A lone tryptophan sits in a loop at one end of the site addressed here, on the Fe2OG dioxygenase domain of the uncharacterized protein L905 from Acanthamoeba polyphaga mimivirus. Beside it run strands that mix hydrophobic side chains with lysines.

The target sequence is: KPDQIIVNEYKPGEGLKPHFDRKDYYQNVIIGLSLGSGTIMEFYKNKPIPEKKKIYIPPRSLYIIKDDARYIWKHGIPPRKYDEINGKKIPRETRISITFRNVI

The starting design is a 77-residue minibinder: PERKELEAKDLEEAARIIGDIIKENEDDLGSAYVLVVSAEDVKEGGKDYIIVTAILYNLLSNDEDDDIVIIYRIKIQ

Predicted complex (target, then binder):
């Protein structure tokens, strides 16, 4: 079903600036497969009031971004060497991200 | 967060149950959510299981009680 697959590697301290996946090139649904390290993905909305939501992406997980999460909220990965999960600091390790999208 | 603990015979059944729960909660979740699904191999009582955790994160709230957590245990046969 997906017609485009992109593989990215993230080392500790590497991140991804807040952005939208290209609205005029990719269809609604974006699916990600996260392997290796866990990470935090942050979602940002500026209007009507700036808001931010932090979502933990665990090792060996799949995430789905669509609708408002895709078109209204930017997403990114803060460039950190550690994440805080339930009050514990968890060091990041190498993460492999496989993104599945459909071209319009 | 609302927790639901269920058993499923395989991954297809688990996916169907997750889909049904999403449909049941569509009005409360709206169009601003992110679905995250993870799996972990677990050995319990000498048997192998897969624990599948599905979390529906509500982007409109920073209150964890507004997220939905679904946990499945799948017996490996």

All structures and effects on binding described here come from computational prediction, and none is measured.

In the starting design, L35 and V37 on the binder's second strand pair their backbones with target I64 and L62, while binder V34 rests against target F43 and I55. Binder Y57, on the third strand, lies over target K53 and I55, and L59 in the following loop nestles among target F43, K53, A69 and W73. Substitutions always refer to the binder, and each trial is built on and compared with the current lead, initially this design.

Trial 1 combines Y57V and L59R, and predicted binding is greatly reduced. No reliable bound arrangement emerges. Valine probably covers less of target K53 and I55 than tyrosine does, while arginine brings positive charge into a largely nonpolar patch beside that lysine.

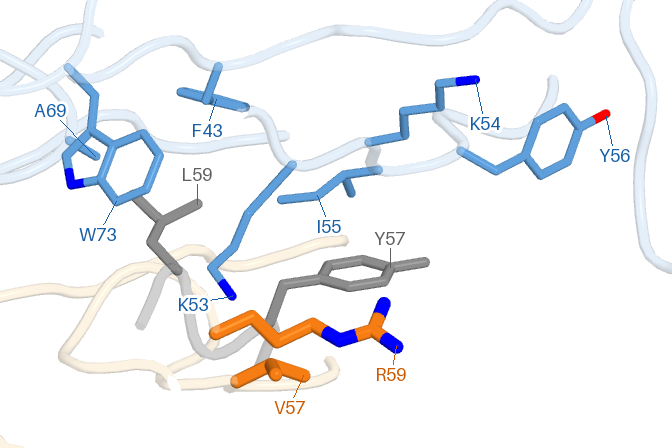
Y57V and L59R near target F43, K53, I55 and W73, with old side chains gray, new ones orange and target residues blue. Each close-up shows one of several predicted models, with close polar atoms joined by dashes; only those that persist from model to model count as bonds in the text.

Trial 2, with V37L and L59E, is predicted to diminish binding sharply, and the binder cannot be placed with confidence. Burying a carboxylate against target F43 and W73 is a plausible cost, although the second-strand substitution may contribute.

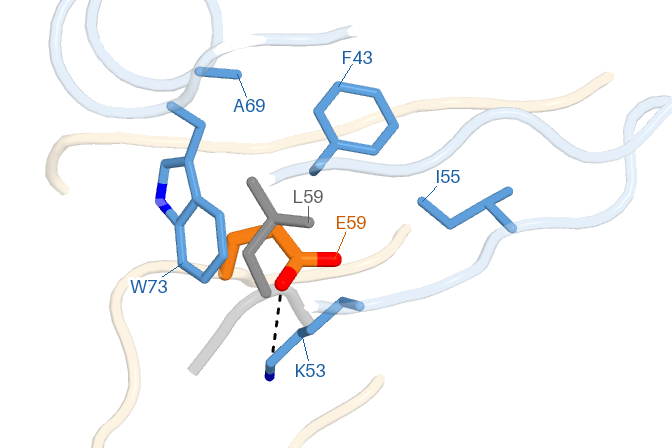
L59E among target F43, K53, A69 and W73.

In trial 3, E40R and D41E leave predicted binding essentially unchanged. Both second-strand residues originally only graze target R60. The new arginine does likewise and the new glutamate has no lasting contact, suggesting that these positions are peripheral.

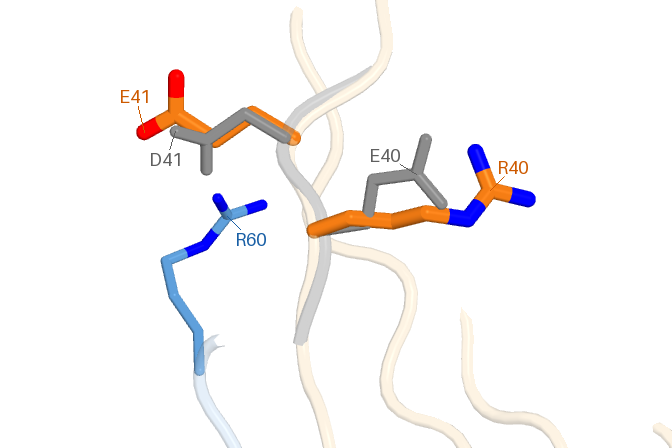
E40R and D41E beside target R60.

Trial 4 introduces L35I, Y57W and L59V, and predicted binding is much reduced. The complex becomes uncertain even though all three side chains are hydrophobic. Shape may therefore matter against target I64, I55 or F43, but the individual effects cannot be separated.

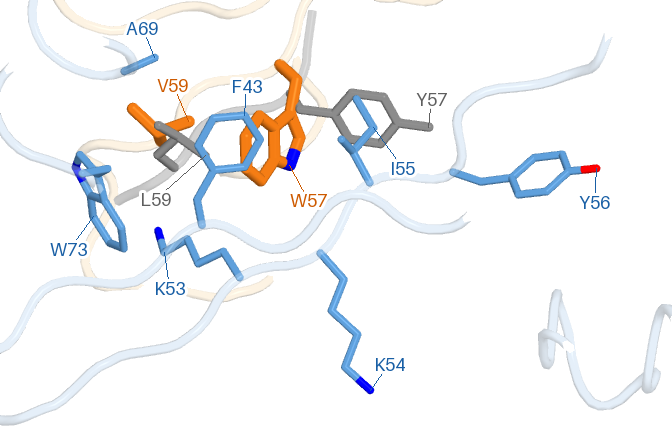
Y57W and L59V with target F43, K53, I55 and W73.

With the loop substitutions S31N, L60E and N62D in trial 5, predicted binding is about the same. Binder N31 keeps the backbone hydrogen bond to target D68 but lacks serine's side-chain bond, and binder D62 stays marginal. Binder E60 forms a salt bridge with target K45, perhaps offset by repulsion from target E51 and D68.

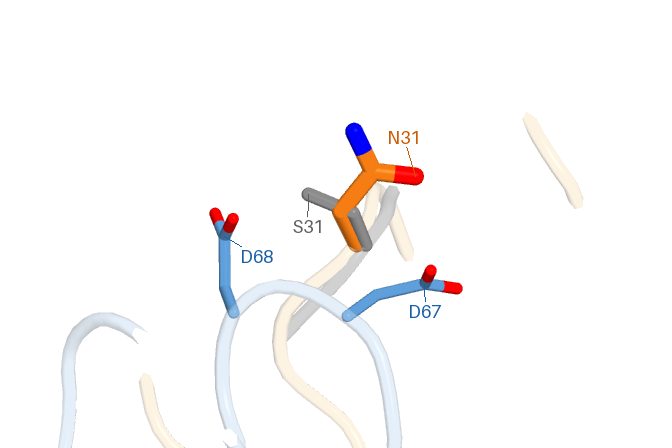
S31N next to target D67 and D68.

Trial 6 pairs S31N with A32N and is predicted to boost binding strongly. Where alanine only brushes target D68 and W73, binder N32 hydrogen-bonds to both, as suits an amide that can donate and accept. Binder N31 adds a backbone bond to target A69. On the binder's first helix, I22 now meets target L62 and E26 meets target I64 and K66, while binder Y33 loses its bond to K66. Given trial 5, A32N is the likelier cause, though it is not tested alone. This variant becomes the current lead.

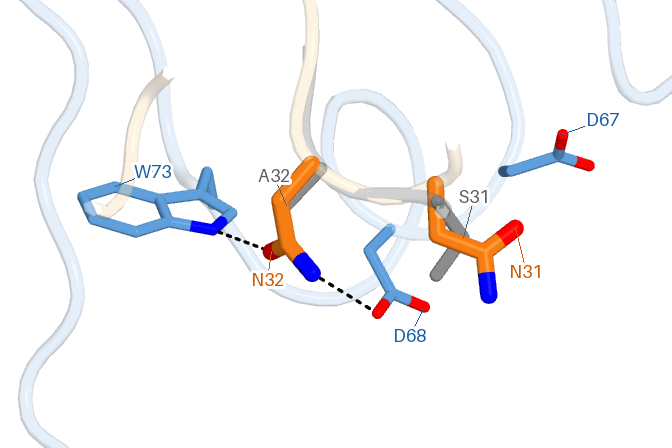
S31N and A32N with target D67, D68 and W73.

Trial 7 makes the strand substitutions V36E, V37L and N58S, and predicted binding is severely reduced. No dependable complex is modelled. In the current lead, binder V36 lies against target I57, and V37 and N58 hydrogen-bond to target L62 and K53. A charge beside the nonpolar I57 is one possible explanation.

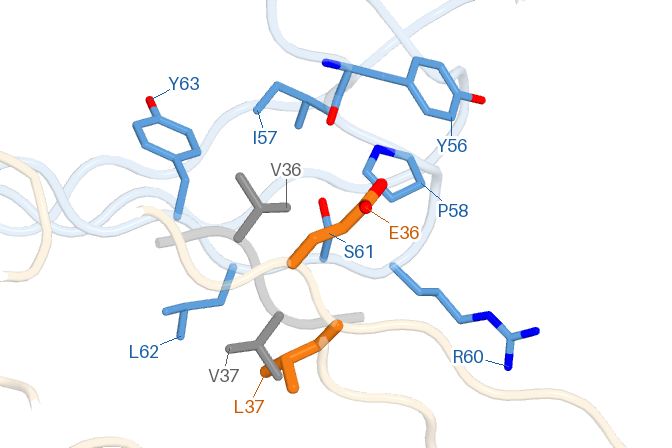
V36E and V37L, laid onto the earlier design's pose, near target I57, P58 and L62.

Trial 8 brings together D28K, N31S and Y33Q, and predicted binding is improved. The restored serine regains its hydrogen bond to target D68 and keeps the backbone bonds to D68 and A69. Binder position 28, in the helix, has no stable contact before or after, and position 33 still only skims target A69. Binder L29 settles against target I64 and takes over from E26 in bonding to target K66, while binder V34 reaches target I65. Credit cannot be divided, and all three substitutions pass into the current lead.

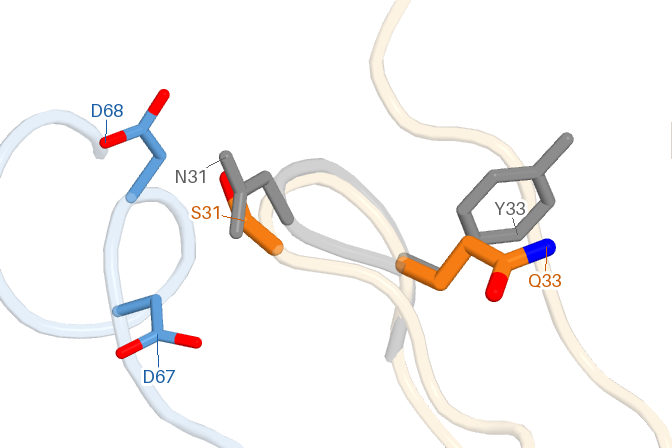
N31S and Y33Q near target D67 and D68.

In trial 9, V37L, L60Y and N62D leave predicted binding effectively unchanged. Binder Y60 lies against target K45 and hydrogen-bonds to target D68 and W73, but the side chains of binder S31 and N32 lose their bonds to D68, and position 62 loses its bond to target K52. Gains and losses may cancel. Binder L37 preserves the strand pairing, which points toward the other substitutions in trials 2 and 7.

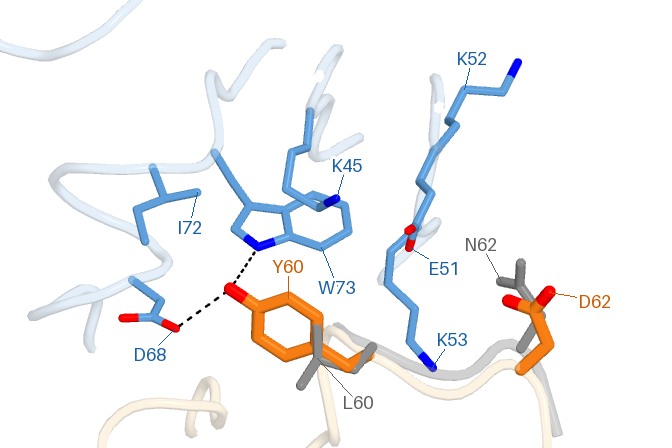
L60Y and N62D with target K45, K52, D68 and W73.

Trial 10 tests V34F and N58Y, with little change in predicted binding. The phenylalanine keeps valine's contacts and extends to target I57, Y63 and I64, and binder Y58 retains the backbone hydrogen bond with target K53. Binder S31, however, loses its backbone pairing with target D68 and A69, possibly offsetting the broader packing.

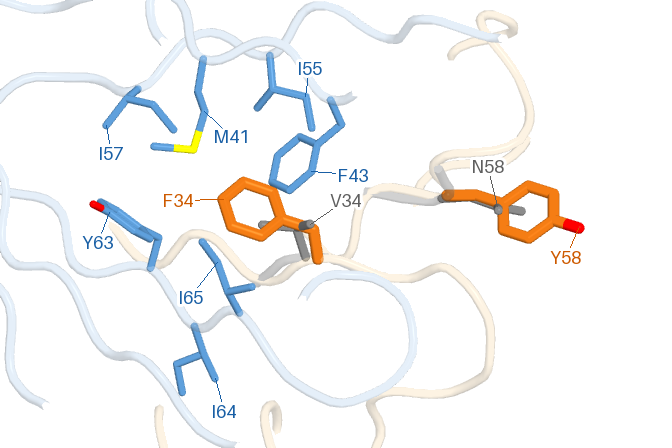
V34F and N58Y with target F43, I55, I57, Y63 and I65.

For S31Q and N62Q in trial 11, predicted binding is comparable to that of the current lead. Binder Q31 trades serine's side-chain bond for packing against target D67 and D68 while keeping its backbone bonds, and Q62 still bonds to the backbone of target K52. Both loop positions appear to accept a longer, neutral polar residue.

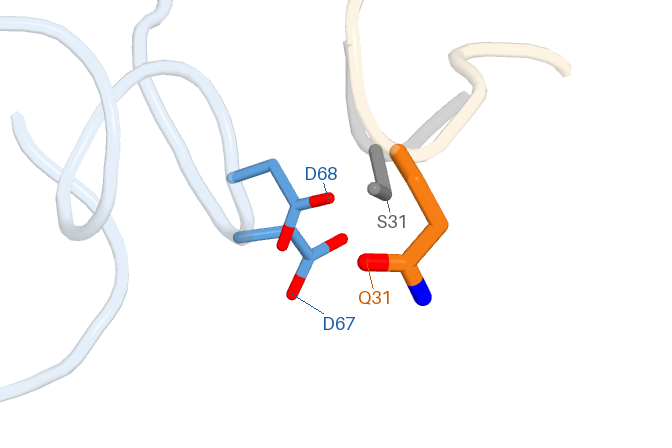
S31Q beside target D67 and D68.

Trial 12, carrying S31K and N32F, is predicted to diminish binding greatly. The binder loop gives up its hydrogen bonds to target D68, A69 and W73, with F32 lying against target K66 instead. Binder I22, E26 and L29 also leave target L62 and I64. Phenylalanine cannot reproduce the amide's bonds, which may underlie the shift, and a new salt bridge from binder D41 to target R60 does not compensate.

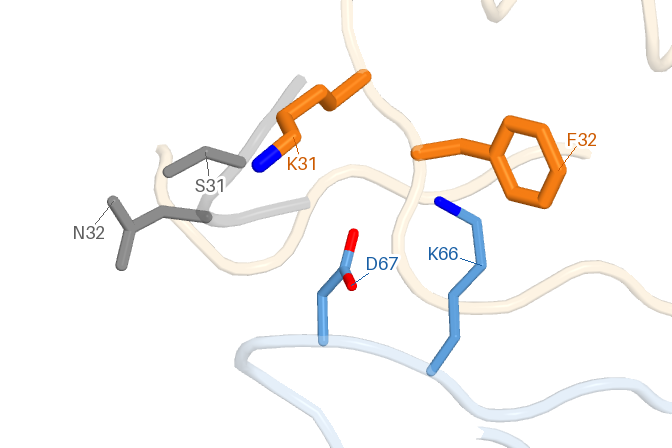
S31K and N32F near target K66 and D67, with the old binder laid onto the new pose.

Trial 13 applies L29F, S31A and E40V, and predicted binding is reduced. In the binder loop, F29 still touches target I64 and K66 but loses the backbone bond with K66, and A31 lacks a hydroxyl to offer target D68. Binder V34 also loses touch with target I65. These losses seem likelier causes than position 40, which stays at the fringe near target R60.

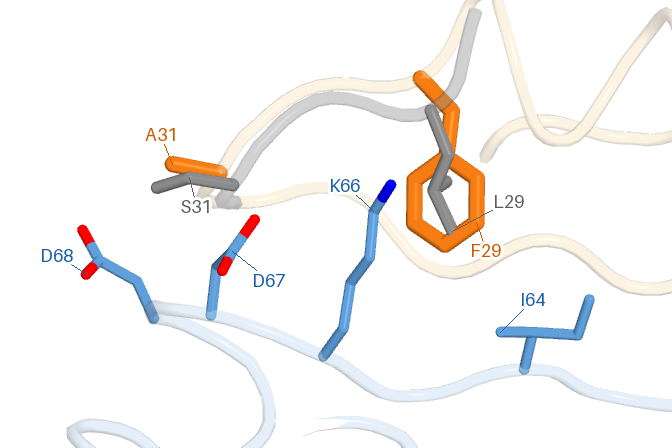
L29F and S31A with target I64, K66 and D68.

In trial 14, S31K, L35I and V36Y are predicted to diminish binding heavily, and no trustworthy pose results. Lysine removes the hydroxyl that bonds to target D68, isoleucine alters the shape presented to target I64, and tyrosine may crowd the stretch around target I57 that valine only lightly touches. Any of these could be responsible.

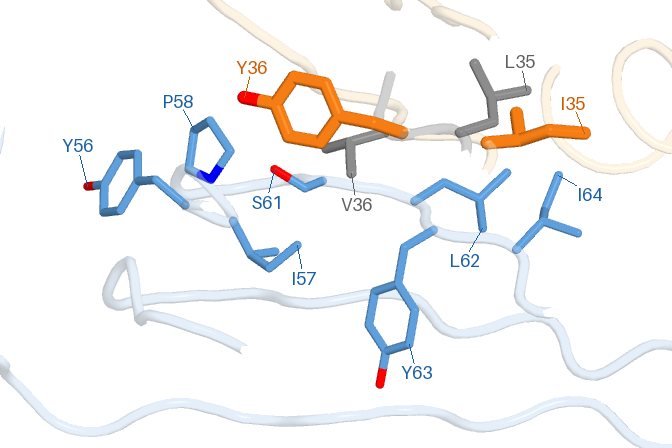
L35I and V36Y along target I57, P58, Y63 and I64.

With V34Y, A39Q and S61Y in trial 15, predicted binding is sharply reduced. The binder's placement is unresolved. Since phenylalanine is tolerated at position 34, tyrosine's hydroxyl may be unwelcome among target F43, I55 and I65. Added bulk at binder positions 39 and 61 could equally disturb their backbone bonds with target R60 and K53.

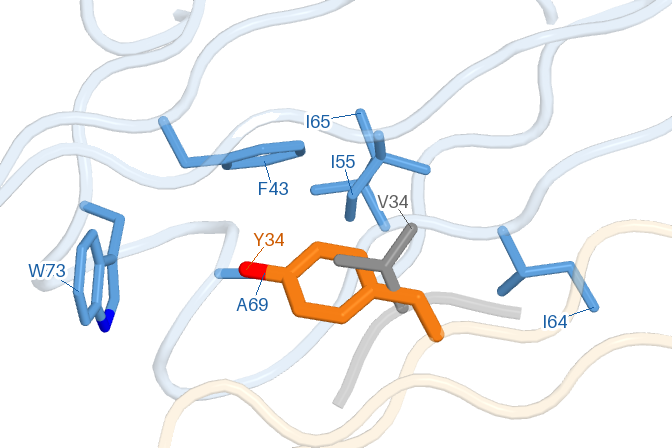
V34Y among target F43, I55 and I65.

Trial 16 combines N32I, S38T and L60K and is predicted to diminish binding substantially. Binder I32 loses the bonds to target D68 and W73 and makes a backbone bond with target K66, while binder I22, E26 and L29 lose their packing. The resemblance to trial 12 implicates a hydrophobic residue at position 32. New hydrogen bonds from binder T38 to target S61 and from binder K60 to target K53 do not make up the difference.

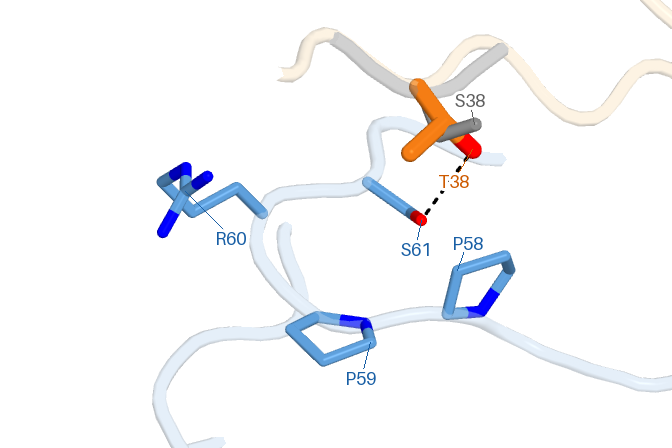
S38T beside target P58, R60 and S61.

After L60E and V69E in trial 17, predicted binding is largely unchanged. Binder E60 replaces leucine's glancing contacts with a salt bridge to target K45, while position 69 on the binder's fourth strand remains without a steady partner. As in trial 5, the bridge brings no evident gain, perhaps because water competes for both charges.

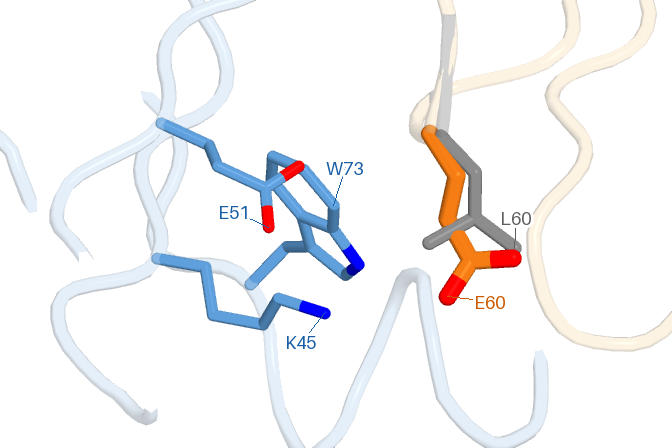
L60E with target K45, E51 and W73.

Trial 18 joins V37L to S61E, and predicted binding is reduced. The two residues keep their backbone bonds with target L62 and K53, respectively. However, binder N58 and N62 lose their bonds to target K53 and K52, and binder I22 leaves target L62. Because V37L is tolerated in trial 9, the glutamate may be unsettling its loop, though this is not isolated.

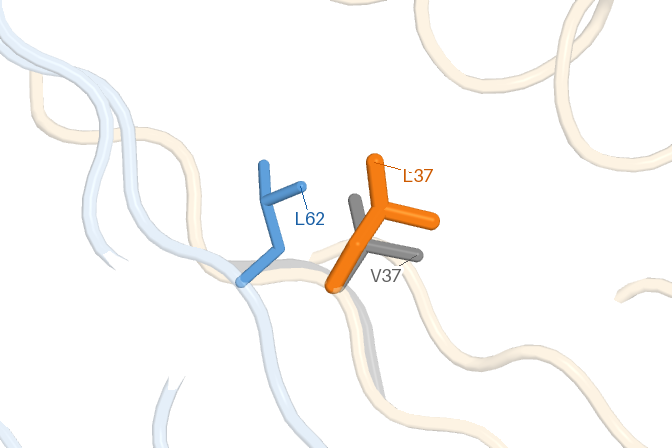
V37L next to target L62.

The best design overall is that of trial 8. It differs from the start by D28K, A32N and Y33Q, and its predicted binding is greatly improved, with a confidently modelled interface.

Its sequence is: PERKELEAKDLEEAARIIGDIIKENEDKLGSNQVLVVSAEDVKEGGKDYIIVTAILYNLLSNDEDDDIVIIYRIKIQ

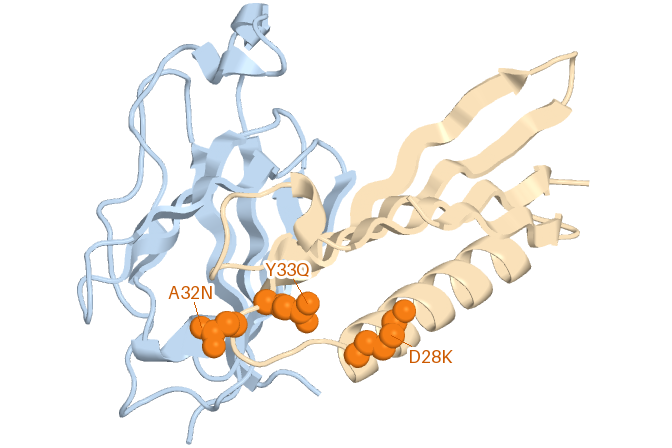
The whole final complex, with the target pale blue, the binder pale orange and side chains that differ from the start as orange spheres.

The predictions favor a binder that pairs a strand with target I64, L62 and R60 through the backbones of positions 35, 37 and 39, and covers the adjoining nonpolar surface. Valine or phenylalanine suits binder position 34, against target F43, I55 and I65. Binder L35, V36, Y57 and L59 are best retained, since every variant altering them fares far worse, although always with other substitutions present. At target D68 and W73, the preference is for asparagine at binder position 32, with serine or another neutral polar residue at 31. Binder I22, E26 and L29 add packing over target L62 and I64, while binder N58, S61, N62 and D67 supply polar contacts to target K52 and K53.

Binder positions 40, 41, 60 and 62 accept several alternatives without predicted gain. With the caution that all substitutions are assessed in combination, the predictions disfavor hydrophobic side chains at binder position 32, lysine at 31, charge at 36 or 59, tyrosine at 34 or 36, and bulky or acidic residues at 61.